Tuning an antibody Fv against an actinomycete DUF2267 protein

The most distinctive residue of this site is an aspartate on a short loop between two helices, where both its carboxylate and its backbone are available for hydrogen bonding. It belongs to a DUF2267 domain-containing protein from Actinomycetes. Every structure and outcome here is computed by a prediction model, and no binding is measured.

Target: MNEIVELIRRRACLAESRDAERAAHAVLRTLSERISPEAAASLAVQLPAGLADDLRPGGGRGERFELEDFVGRIAHRADLTDPEAVHRAGVVLAVLGRETVQVADEVWDVLPEPLRHLVAARAA

Starting Fv: VH: QVQLVQSGAEVKKPGASVKVSCKASGYNFIDDAISWVRQAPGQGLEWMGWIMPVVGMISYNQKLQGRVTMTTDTSTSTAYMELRSLRSDDTAVYYCARLPVDRFTLFDYWGQGTLVTVSS VL: DIVMTQSPDSLAVSLGERATINCKSSQSLLNRSRNKHRLTWYQQKPGQPPKLLIYWASKRYSGVPDRFSGSGSGTDFTLTISSLQAEDVAVYYCQSYSGKFITFGQGTKLEIK

Predicted structure:
Amino acid sequence: MNEIVELIRRRACLAESRDAERAAHAVLRTLSERISPEAAASLAVQLPAGLADDLRPGGGRGERFELEDFVGRIAHRADLTDPEAVHRAGVVLAVLGRETVQVADEVWDVLPEPLRHLVAARAA
Amino acid sequence: QVQLVQSGAEVKKPGASVKVSCKASGYNFIDDAISWVRQAPGQGLEWMGWIMPVVGMISYNQKLQGRVTMTTDTSTSTAYMELRSLRSDDTAVYYCARLPVDRFTLFDYWGQGTLVTVSS
Amino acid sequence: DIVMTQSPDSLAVSLGERATINCKSSQSLLNRSRNKHRLTWYQQKPGQPPKLLIYWASKRYSGVPDRFSGSGSGTDFTLTISSLQAEDVAVYYCQSYSGKFITFGQGTKLEIK
């Protein structure tokens, strides 16, 4: 069992690790669309191979997401409703921030402002 | 133990506004969405919209967009629904209901309902 | 927008007999990742708010008697009460969630014959 995936599962109150994995994949793939290849590579080396592969596309320039757009992309990728996607994304991002030694500022800067605040509250 | 308690019945004239409150207890208010659903006398359920307090994200029924505003006050765990420019066909019971976002998209707990009567 | 259509609009069934209520959606309600359908059933008795009965098309909510069952797939769904009781007199609604929007069926009134 991937420790990051299990922690996401527990904190999101999910019955199955597959649901936590799907949420983690959706968040990372969505982030990869806006973060630079450098930020993506820096994050990927701190993740298990199964999750690190989500960051390979890269090629963004650090552009911030609008809230509805970020949530919609995650909802689509994870086959979730928008409310479910907000919940899962908040947990995934908080766990990633706790489980990685150093996450480039660009990763947090691409987040929509309300979600950045939610993530900071849950990380505490 | 989850409870949604709504404000009392209201009588309004056409053209007025109404604001219905829904006070939540027994769960962490900020984590789940609140939805509003209305039911005209002898009619079915009509979904009005949902709001997520945690991020302020809202979805409205498009047929009501422009007349409805949903807000929350997280310090009091209270959701509000305001309907403007009331017409006689807005006479209905208005329900708030919890939309738990950690598992499924369903309404597991409902308020007792608030009758709004619009009459000239 | 998804359209949810229930049939019949009203139904009268003798005590102890089987009641069947149908719900049809204009689009598939399949959640492919869970291989389950986002279809929910509610019971509403006179003067009361709706109560959750069935979710994921076939899963009974906590405290719902075994005589209630849900079935169906794709666009066609059924609520069955295997042996009607007096307290089952109510209006029954199906509900879907697609995208950002929630849609109810028009309701089916169930009465004792």
């Amino acid at each position: 069992m991937n420790e990051i995936v299990e922690l996401i599962r527990r904190r999101a109150c999910l019955a199955e690790s597959r649901d936590a994995e799907r949420a983690a994949h959706a968040v990372l793939r969505t982030l990869s669309e806006r973060i630079s290849p450098e930020a993506a590579a820096s994050l990927a080396v701190q993740l298990p191979a199964g999750l690190a592969d989500d960051l390979r596309p890269g090629g963004g320039r650090g552009e911030r997401f609008e809230l509805e757009d970020f949530v919609g992309r995650i909802a689509h990728r994870a086959d979730l409703t928008d409310p479910e996607a907000v919940h899962r994304a908040g947990v995934v991002l908080a766990v990633l921030g706790r489980e990685t030694v150093q996450v480039a500022d660009e990763v947090w800067d691409v987040l929509p402002e309300p979600l950045r605040h939610l993530v900071a509250a849950r990380a505490a | 133990q989850v409870q949604l308690v709504q404000s009392g019945a209201e009588v309004k004239k056409p053209g007025a506004s109404v604001k219905v409150s829904c006070k939540a207890s027994g769960y962490n208010f900020i984590d789940d969405a609140i939805s509003w659903v209305r039911q005209a006398p002898g009619q079915g359920l009509e979904w009005m919209g949902w709001i997520m307090p945690v991020v302020g994200m809202i979805s409205y029924n498009q047929k009501l967009q422009g007349r409805v505003t949903m807000t929350t006050d997280t310090s009091t765990s209270t959701a509000y629904m305001e309907l403007r420019s009331l017409r006689s066909d807005d006479t209905a019971v208005y329900y708030c209901a919890r939309l738990p976002v950690d598992r499924f998209t369903l309404f597991d707990y409902w308020g007792q309902g608030t009758l709004v009567t619009v009459s000239s | 927008d998804i359209v949810m259509t229930q049939s019949p609009d009203s139904l009268a069934v003798s005590l102890g007999e089987r009641a069947t209520i149908n719900c049809k959606s204009s689009q598939s309600l399949l959640n492919r990742s869970r291989n389950k359908h986002r279809l929910t059933w509610y019971q509403q008795k006179p003067g009361q708010p709706p109560k959750l009965l069935i979710y994921w098309a076939s899963k009974r909510y906590s405290g719902v008697p075994d005589r209630f069952s849900g079935s169906g797939s794709g666009t066609d769904f059924t609520l069955t009460i295997s042996s009607l009781q007096a307290e089952d007199v109510a209006v029954y609604y199906c509900q879907s969630y697609s995208g950002k929007f929630i849609t109810f069926g028009q309701g089916t009134k169930l009465e004792i014959k």

HC and LC mark the antibody's heavy and light chains, each numbered sequentially, and residues without a chain label are the target's. The aspartate is Asp79, held at the start by LC Asn31, LC Arg32, LC Ser33 and LC Arg38 of CDR-L1. CDR-H2 covers a largely nonpolar surface including Leu67, Pro83, Val86, Pro114 and Leu118. CDR-H3 reaches His87 and Arg88, and CDR-L3 lies against Thr81 and Pro83. Each round modifies the current lead and is compared with it.

1. HC Val101→Arg/HC Thr105→Val/LC Asn31→Ser comes out behind the starting design in the prediction. In CDR-H3, HC Arg101 still touches His87 but loses the valine's Pro83 contact and backbone hydrogen bond to Arg88. It also puts a positive charge near Arg122, a plausible penalty. HC Val105 lets go of Thr81, while LC Ser31 bonds to the Asp79 side chain instead of its backbone. New salt bridges from LC Arg34 to Glu84 and LC Arg38 to Asp79 evidently do not compensate.

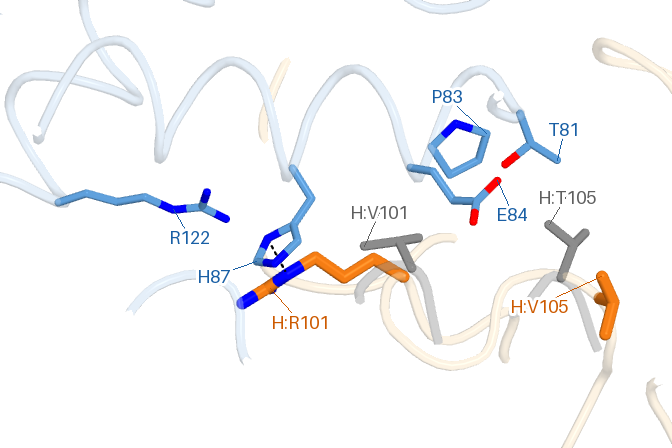
HC Val101→Arg/HC Thr105→Val near Thr81, His87 and Arg122, with old side chains gray, new ones orange and target residues blue. Throughout, dashed lines are the polar contacts of just the one model drawn; some don't hold up in repeat predictions, and the text doesn't count them.

2. With HC Val55→Asp/HC Arg103→Ser/LC Ser33→Tyr, the prediction falls far behind. No reliable complex emerges, so only the old contacts offer clues. HC Val55 in CDR-H2 sits among Leu67, Val86 and Pro114, where burying a carboxylate should be costly. LC Ser33 fits closely against Arg22 and Asp79, perhaps leaving little room for tyrosine, whereas HC Arg103 only grazes Glu84 and Arg88.

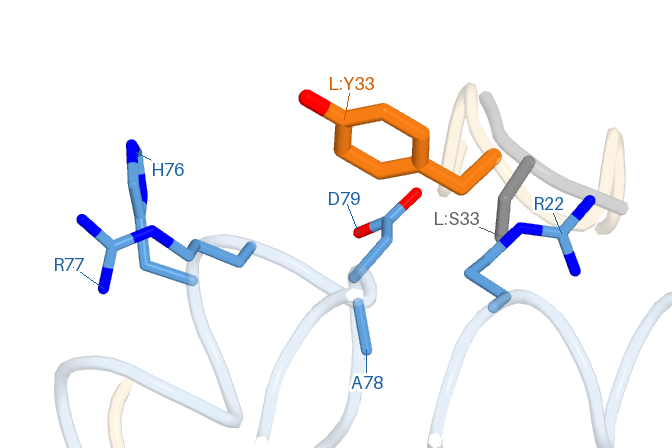
LC Ser33→Tyr laid onto the starting pose, beside Arg22 and Asp79.

3. HC Val55→Gln/HC Thr105→Asn also lands far behind, and the model cannot settle on a placement. Glutamine is neutral, but still brings a longer, polar side chain to the Leu67 patch. Asparagine may also disturb the contact HC Thr105 makes with Thr81.

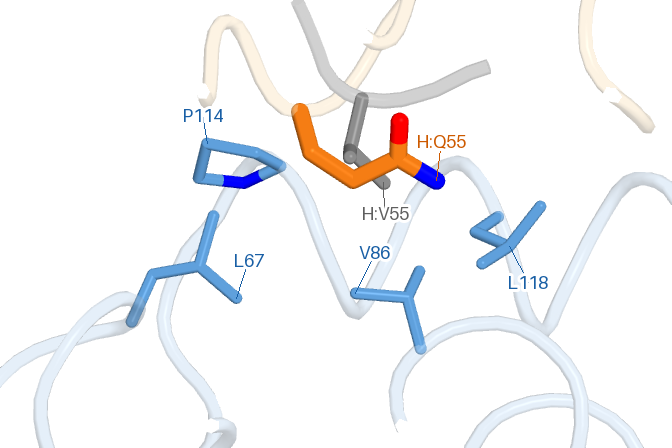
HC Val55→Gln with Leu67, Val86, Pro114 and Leu118.

4. For HC Val55→Phe/HC Thr105→Gln, the predicted result is again far behind, with no dependable structure. Phenylalanine is nonpolar, so this hints that the patch around HC Val55 selects for size and shape too. The simultaneous change beside Thr81 keeps that reading tentative.

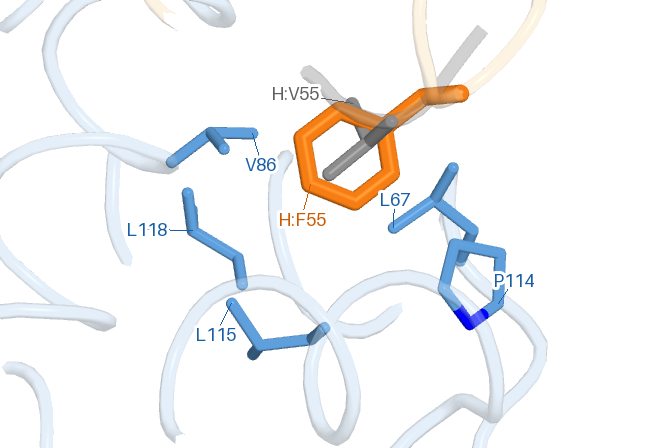
HC Val55→Phe among Leu67, Val86, Pro114, Leu115 and Leu118.

5. LC Ser33→Trp/LC Arg34→Tyr/LC Lys100→Ser comes out far behind, leaving the starting design as the current lead. LC Trp33 leans on Arg22 but has none of serine's hydrogen bonds to Arg22 and Asp79. LC Tyr34 touches Asp19 and replaces a like-charge approach to Arg88 with a hydrogen bond, which looks helpful. LC Ser100, like the lysine, hardly reaches Asp82. The weakened hold on Asp79 seems the likeliest cost.

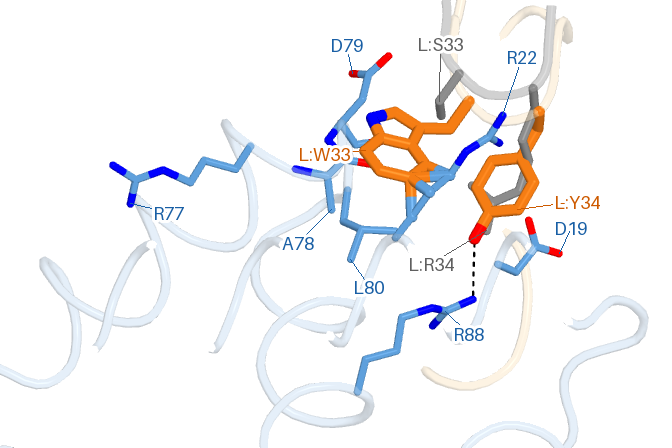
LC Ser33→Trp/LC Arg34→Tyr near Asp19, Arg22, Asp79 and Arg88.

6. LC Asn31→Ser/LC Gly99→Arg comes out ahead in the prediction and becomes the current lead. The CDR-L3 glycine only skims Asp82, whereas LC Arg99 forms a salt bridge and a backbone-to-backbone hydrogen bond with it and rests on Ala75. A long cationic side chain seems well suited to this acidic spot. LC Ser31 again bonds to the Asp79 side chain, LC Arg38 moves its salt bridge from Glu84 to Asp79, and LC Arg34 takes up Glu84. Either substitution could contribute.

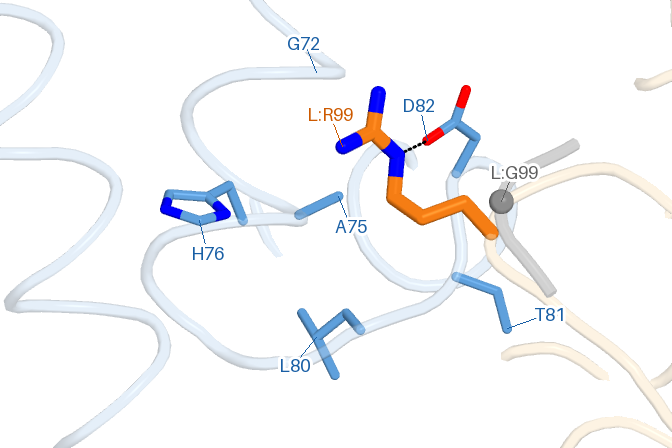
LC Gly99→Arg beside Gly72, Ala75 and Asp82.

7. HC Val55→Arg/LC Ser31→Gly/LC Arg99→Val drops far behind the new lead, without a trustworthy placement. It introduces a large charged group at the nonpolar patch, removes a hydroxyl that bonds to Asp79, and takes away the charge paired with Asp82. Any of these could be responsible.

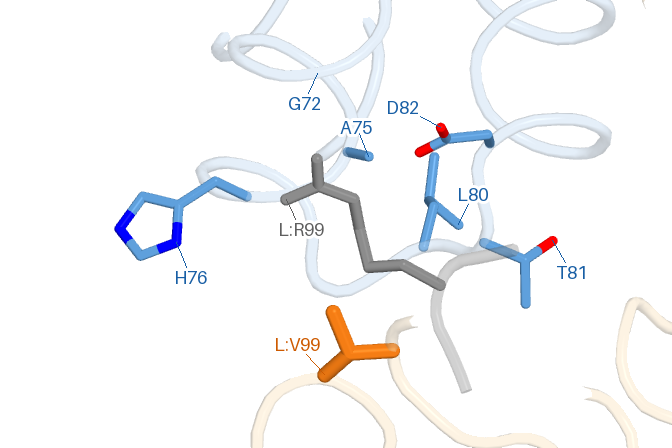
LC Arg99→Val laid onto the current lead's pose, near Ala75 and Asp82.

8. LC Arg99→Lys/LC Lys100→Arg puts the design behind in the prediction. LC Lys99 keeps the backbone bond to Asp82 but loses the salt bridge and the Ala75 contact. LC Arg100 adds salt bridges to Glu68 and Asp82, where lysine simply lay against Asp82. Net charge is unchanged, so the position of the arginine appears to matter.

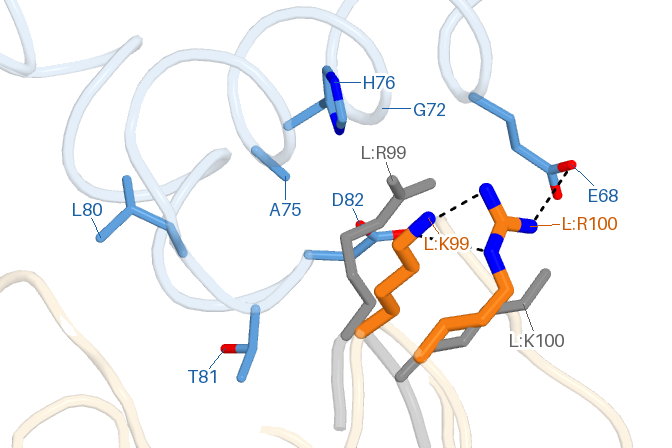
LC Arg99→Lys/LC Lys100→Arg with Glu68, Ala75 and Asp82.

9. With HC Met52→Leu/HC Asp102→Ser/LC Tyr97→Phe, the design moves ahead in the prediction, and all three are carried forward. HC Leu52 covers Pro83 and Val86 as methionine did, with a less flexible side chain. LC Phe97 touches Pro83 as well as Thr81, while HC Ser102 gives up aspartate's contact with His87. Elsewhere, HC Met57 reaches Val86 and LC Lys100 pairs with Glu68, though HC Asp31 loses its salt bridge to Arg122. A better nonpolar fit around Pro83 is one reasonable explanation.

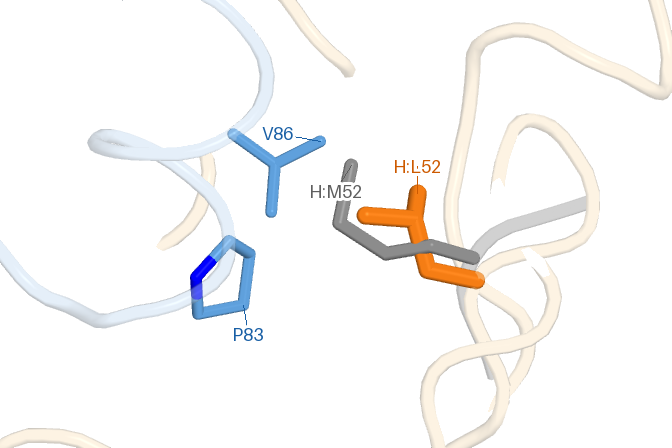
HC Met52→Leu against Pro83 and Val86.

10. HC Leu52→Asn/LC Ser33→Pro/LC Arg34→Trp ends up far behind. Polar HC Asn52 leaves Pro83 and scarcely meets Val86, which HC Val55 and HC Met57 also lose. LC Pro33 stays against Arg22 and Asp79 but, lacking a hydroxyl and a backbone NH, hydrogen-bonds to neither. LC Trp34 trades a salt bridge with Asp19 for contact with Asp19, Leu80 and Arg88. Both the nonpolar and polar parts of the interface seem to suffer.

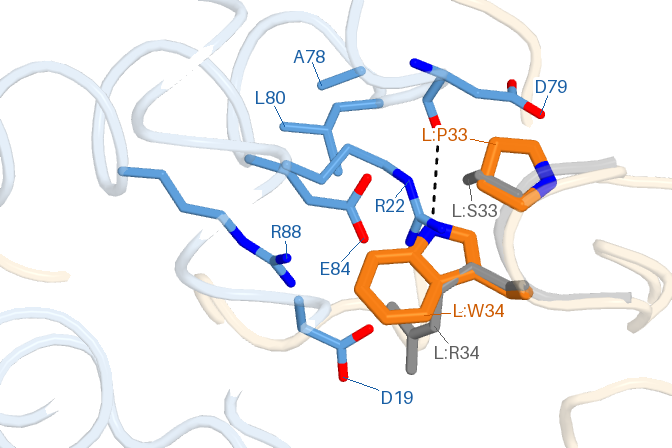
LC Ser33→Pro/LC Arg34→Trp near Asp19, Arg22, Asp79, Leu80 and Arg88.

11. HC Val55→Trp/LC Ser31→His/LC Arg99→Ile is predicted far behind, and its position on the target is unresolved. Tryptophan probably overfills the space valine occupies, histidine may crowd Asp79, and isoleucine cannot form arginine's salt bridge to Asp82.

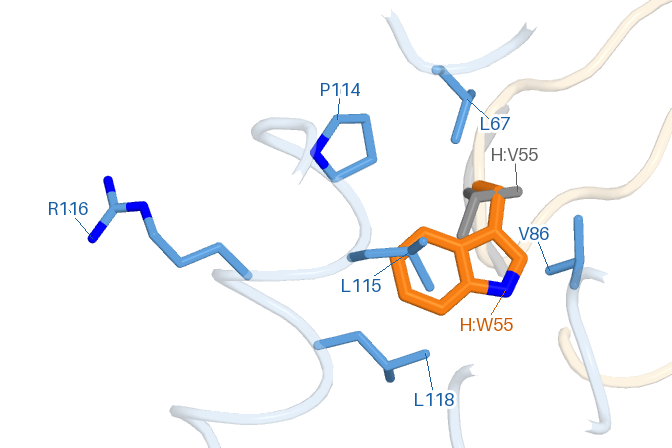
HC Val55→Trp laid onto the current lead's pose, among Leu67, Val86, Pro114 and Leu118.

12. HC Val101→Glu/HC Arg103→Ser/LC Arg32→Ser comes out ahead in the prediction and takes over as the current lead. HC Glu101 keeps valine's contact with His87, adds a hydrogen bond to it and forms a salt bridge with Arg122, suggesting that an acid suits this basic corner. HC Ser103 replaces an arginine with no stable partner and only brushes Glu84. LC Ser32 adds a side-chain bond to Asp79 alongside the backbone one. Nearby bonds reshuffle, with LC Ser31 releasing Asp79, and HC Asp31 now engages His87.

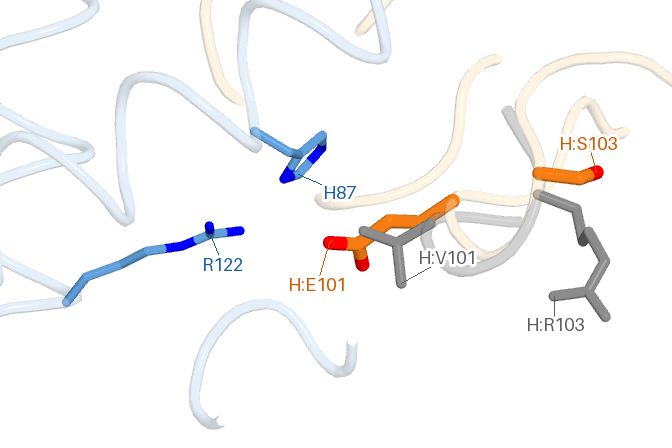
HC Val101→Glu/HC Arg103→Ser with His87 and Arg122.

13. HC Val54→Ala/HC Ile58→Thr/HC Phe104→Gly pulls ahead in the prediction and is kept. HC Ala54 settles against Leu118, which valine only grazed in the previous lead, and HC Thr58 remains marginal at Glu68. HC Gly104 gives up the ring's contacts with Pro83, Glu84 and His87. Meanwhile HC Glu101 reaches Pro83, HC Met57 meets Asp82 and the HC Ser102 backbone bonds to Arg88. Glycine may let CDR-H3 reseat, but the contacts do not clearly explain the gain.

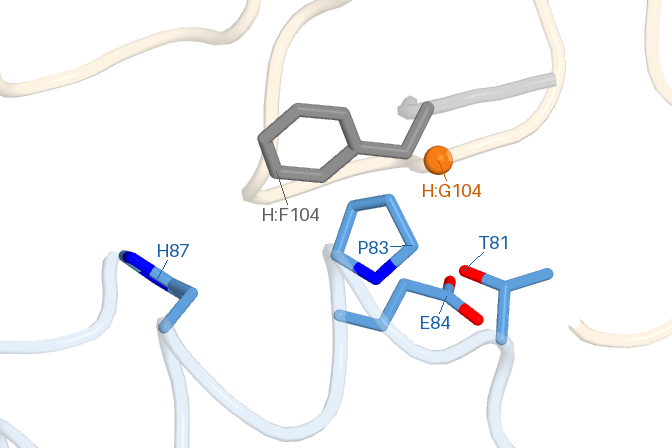
HC Phe104→Gly beside Thr81, Pro83, Glu84 and His87.

14. For HC Ala54→Leu/LC Ser33→Thr/LC Arg99→Ser, the prediction comes out behind. HC Leu54 still touches Leu118, and LC Thr33 reproduces serine's contacts with Arg22 and Asp79. LC Ser99 retains the backbone bond to Asp82 but loses the salt bridge and Ala75. That loss echoes round 8 and is the likeliest cause, though it is not tested alone.

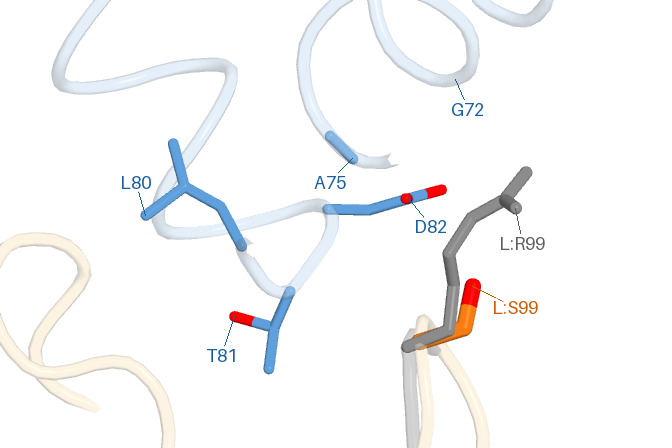
LC Arg99→Ser near Gly72, Ala75 and Asp82.

15. HC Glu101→Arg/HC Gly104→Phe/LC Arg34→Glu falls behind in the prediction. HC Arg101 keeps His87 but loses Pro83, while HC Phe104 recovers its contacts with Pro83, Glu84 and His87. The HC Ser102 bond to Arg88 disappears. LC Glu34 pairs with Arg88, but sacrifices the Glu84 salt bridge and sits near the negative charges of Asp19 and Glu84. On this mixed surface, reversing the charge seems merely to move the repulsion.

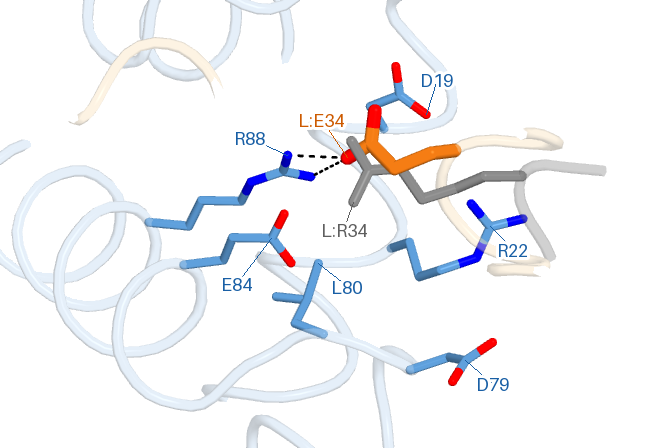
LC Arg34→Glu among Asp19, Arg22, Glu84 and Arg88.

The best design overall is the lead from round 13, which comes out far ahead of the start in the prediction and has a confidently modelled interface. It carries the substitutions of rounds 6, 9, 12 and 13.

Final Fv: VH: QVQLVQSGAEVKKPGASVKVSCKASGYNFIDDAISWVRQAPGQGLEWMGWILPAVGMTSYNQKLQGRVTMTTDTSTSTAYMELRSLRSDDTAVYYCARLPESSGTLFDYWGQGTLVTVSS VL: DIVMTQSPDSLAVSLGERATINCKSSQSLLSSSRNKHRLTWYQQKPGQPPKLLIYWASKRYSGVPDRFSGSGSGTDFTLTISSLQAEDVAVYYCQSFSRKFITFGQGTKLEIK

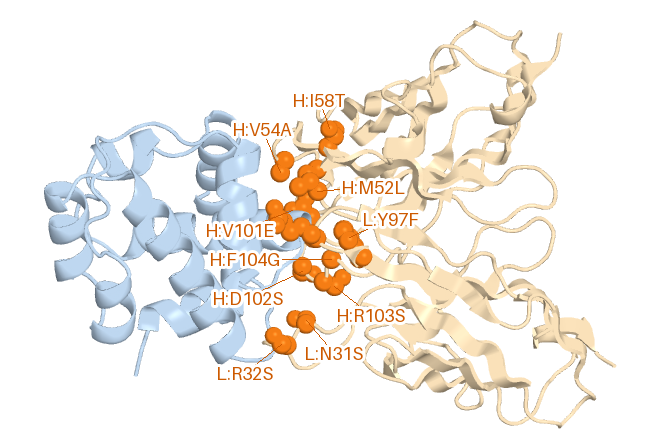
The whole final complex, with the target pale blue, the binder pale orange and side chains that differ from the start as orange spheres.

Because substitutions always come in groups, the preferences at single positions are inferences. On the nonpolar surface, the predictions favor modest aliphatic side chains: HC Val55 against Leu67, Val86 and Pro114, HC Leu52 over Pro83 and Val86, and HC Ala54 at Leu118. HC Trp50 and LC Phe97 flank Pro83, and HC Met57 extends the contact to Val71. Around Asp79, they favor small hydrogen-bonding residues, namely LC Ser31, LC Ser32 and LC Ser33, with LC Arg34 and LC Arg38 pairing with nearby Glu84. They also favor LC Arg99 at Asp82 and HC Glu101 beside His87, although the latter's Arg122 salt bridge does not persist in the final model.

The same predictions argue against charged, polar or aromatic replacements for HC Val55, a polar residue at HC 52, and aromatics or proline at LC 33. Designs with arginine at HC 101, or without it at LC 34 or LC 99, also come out behind.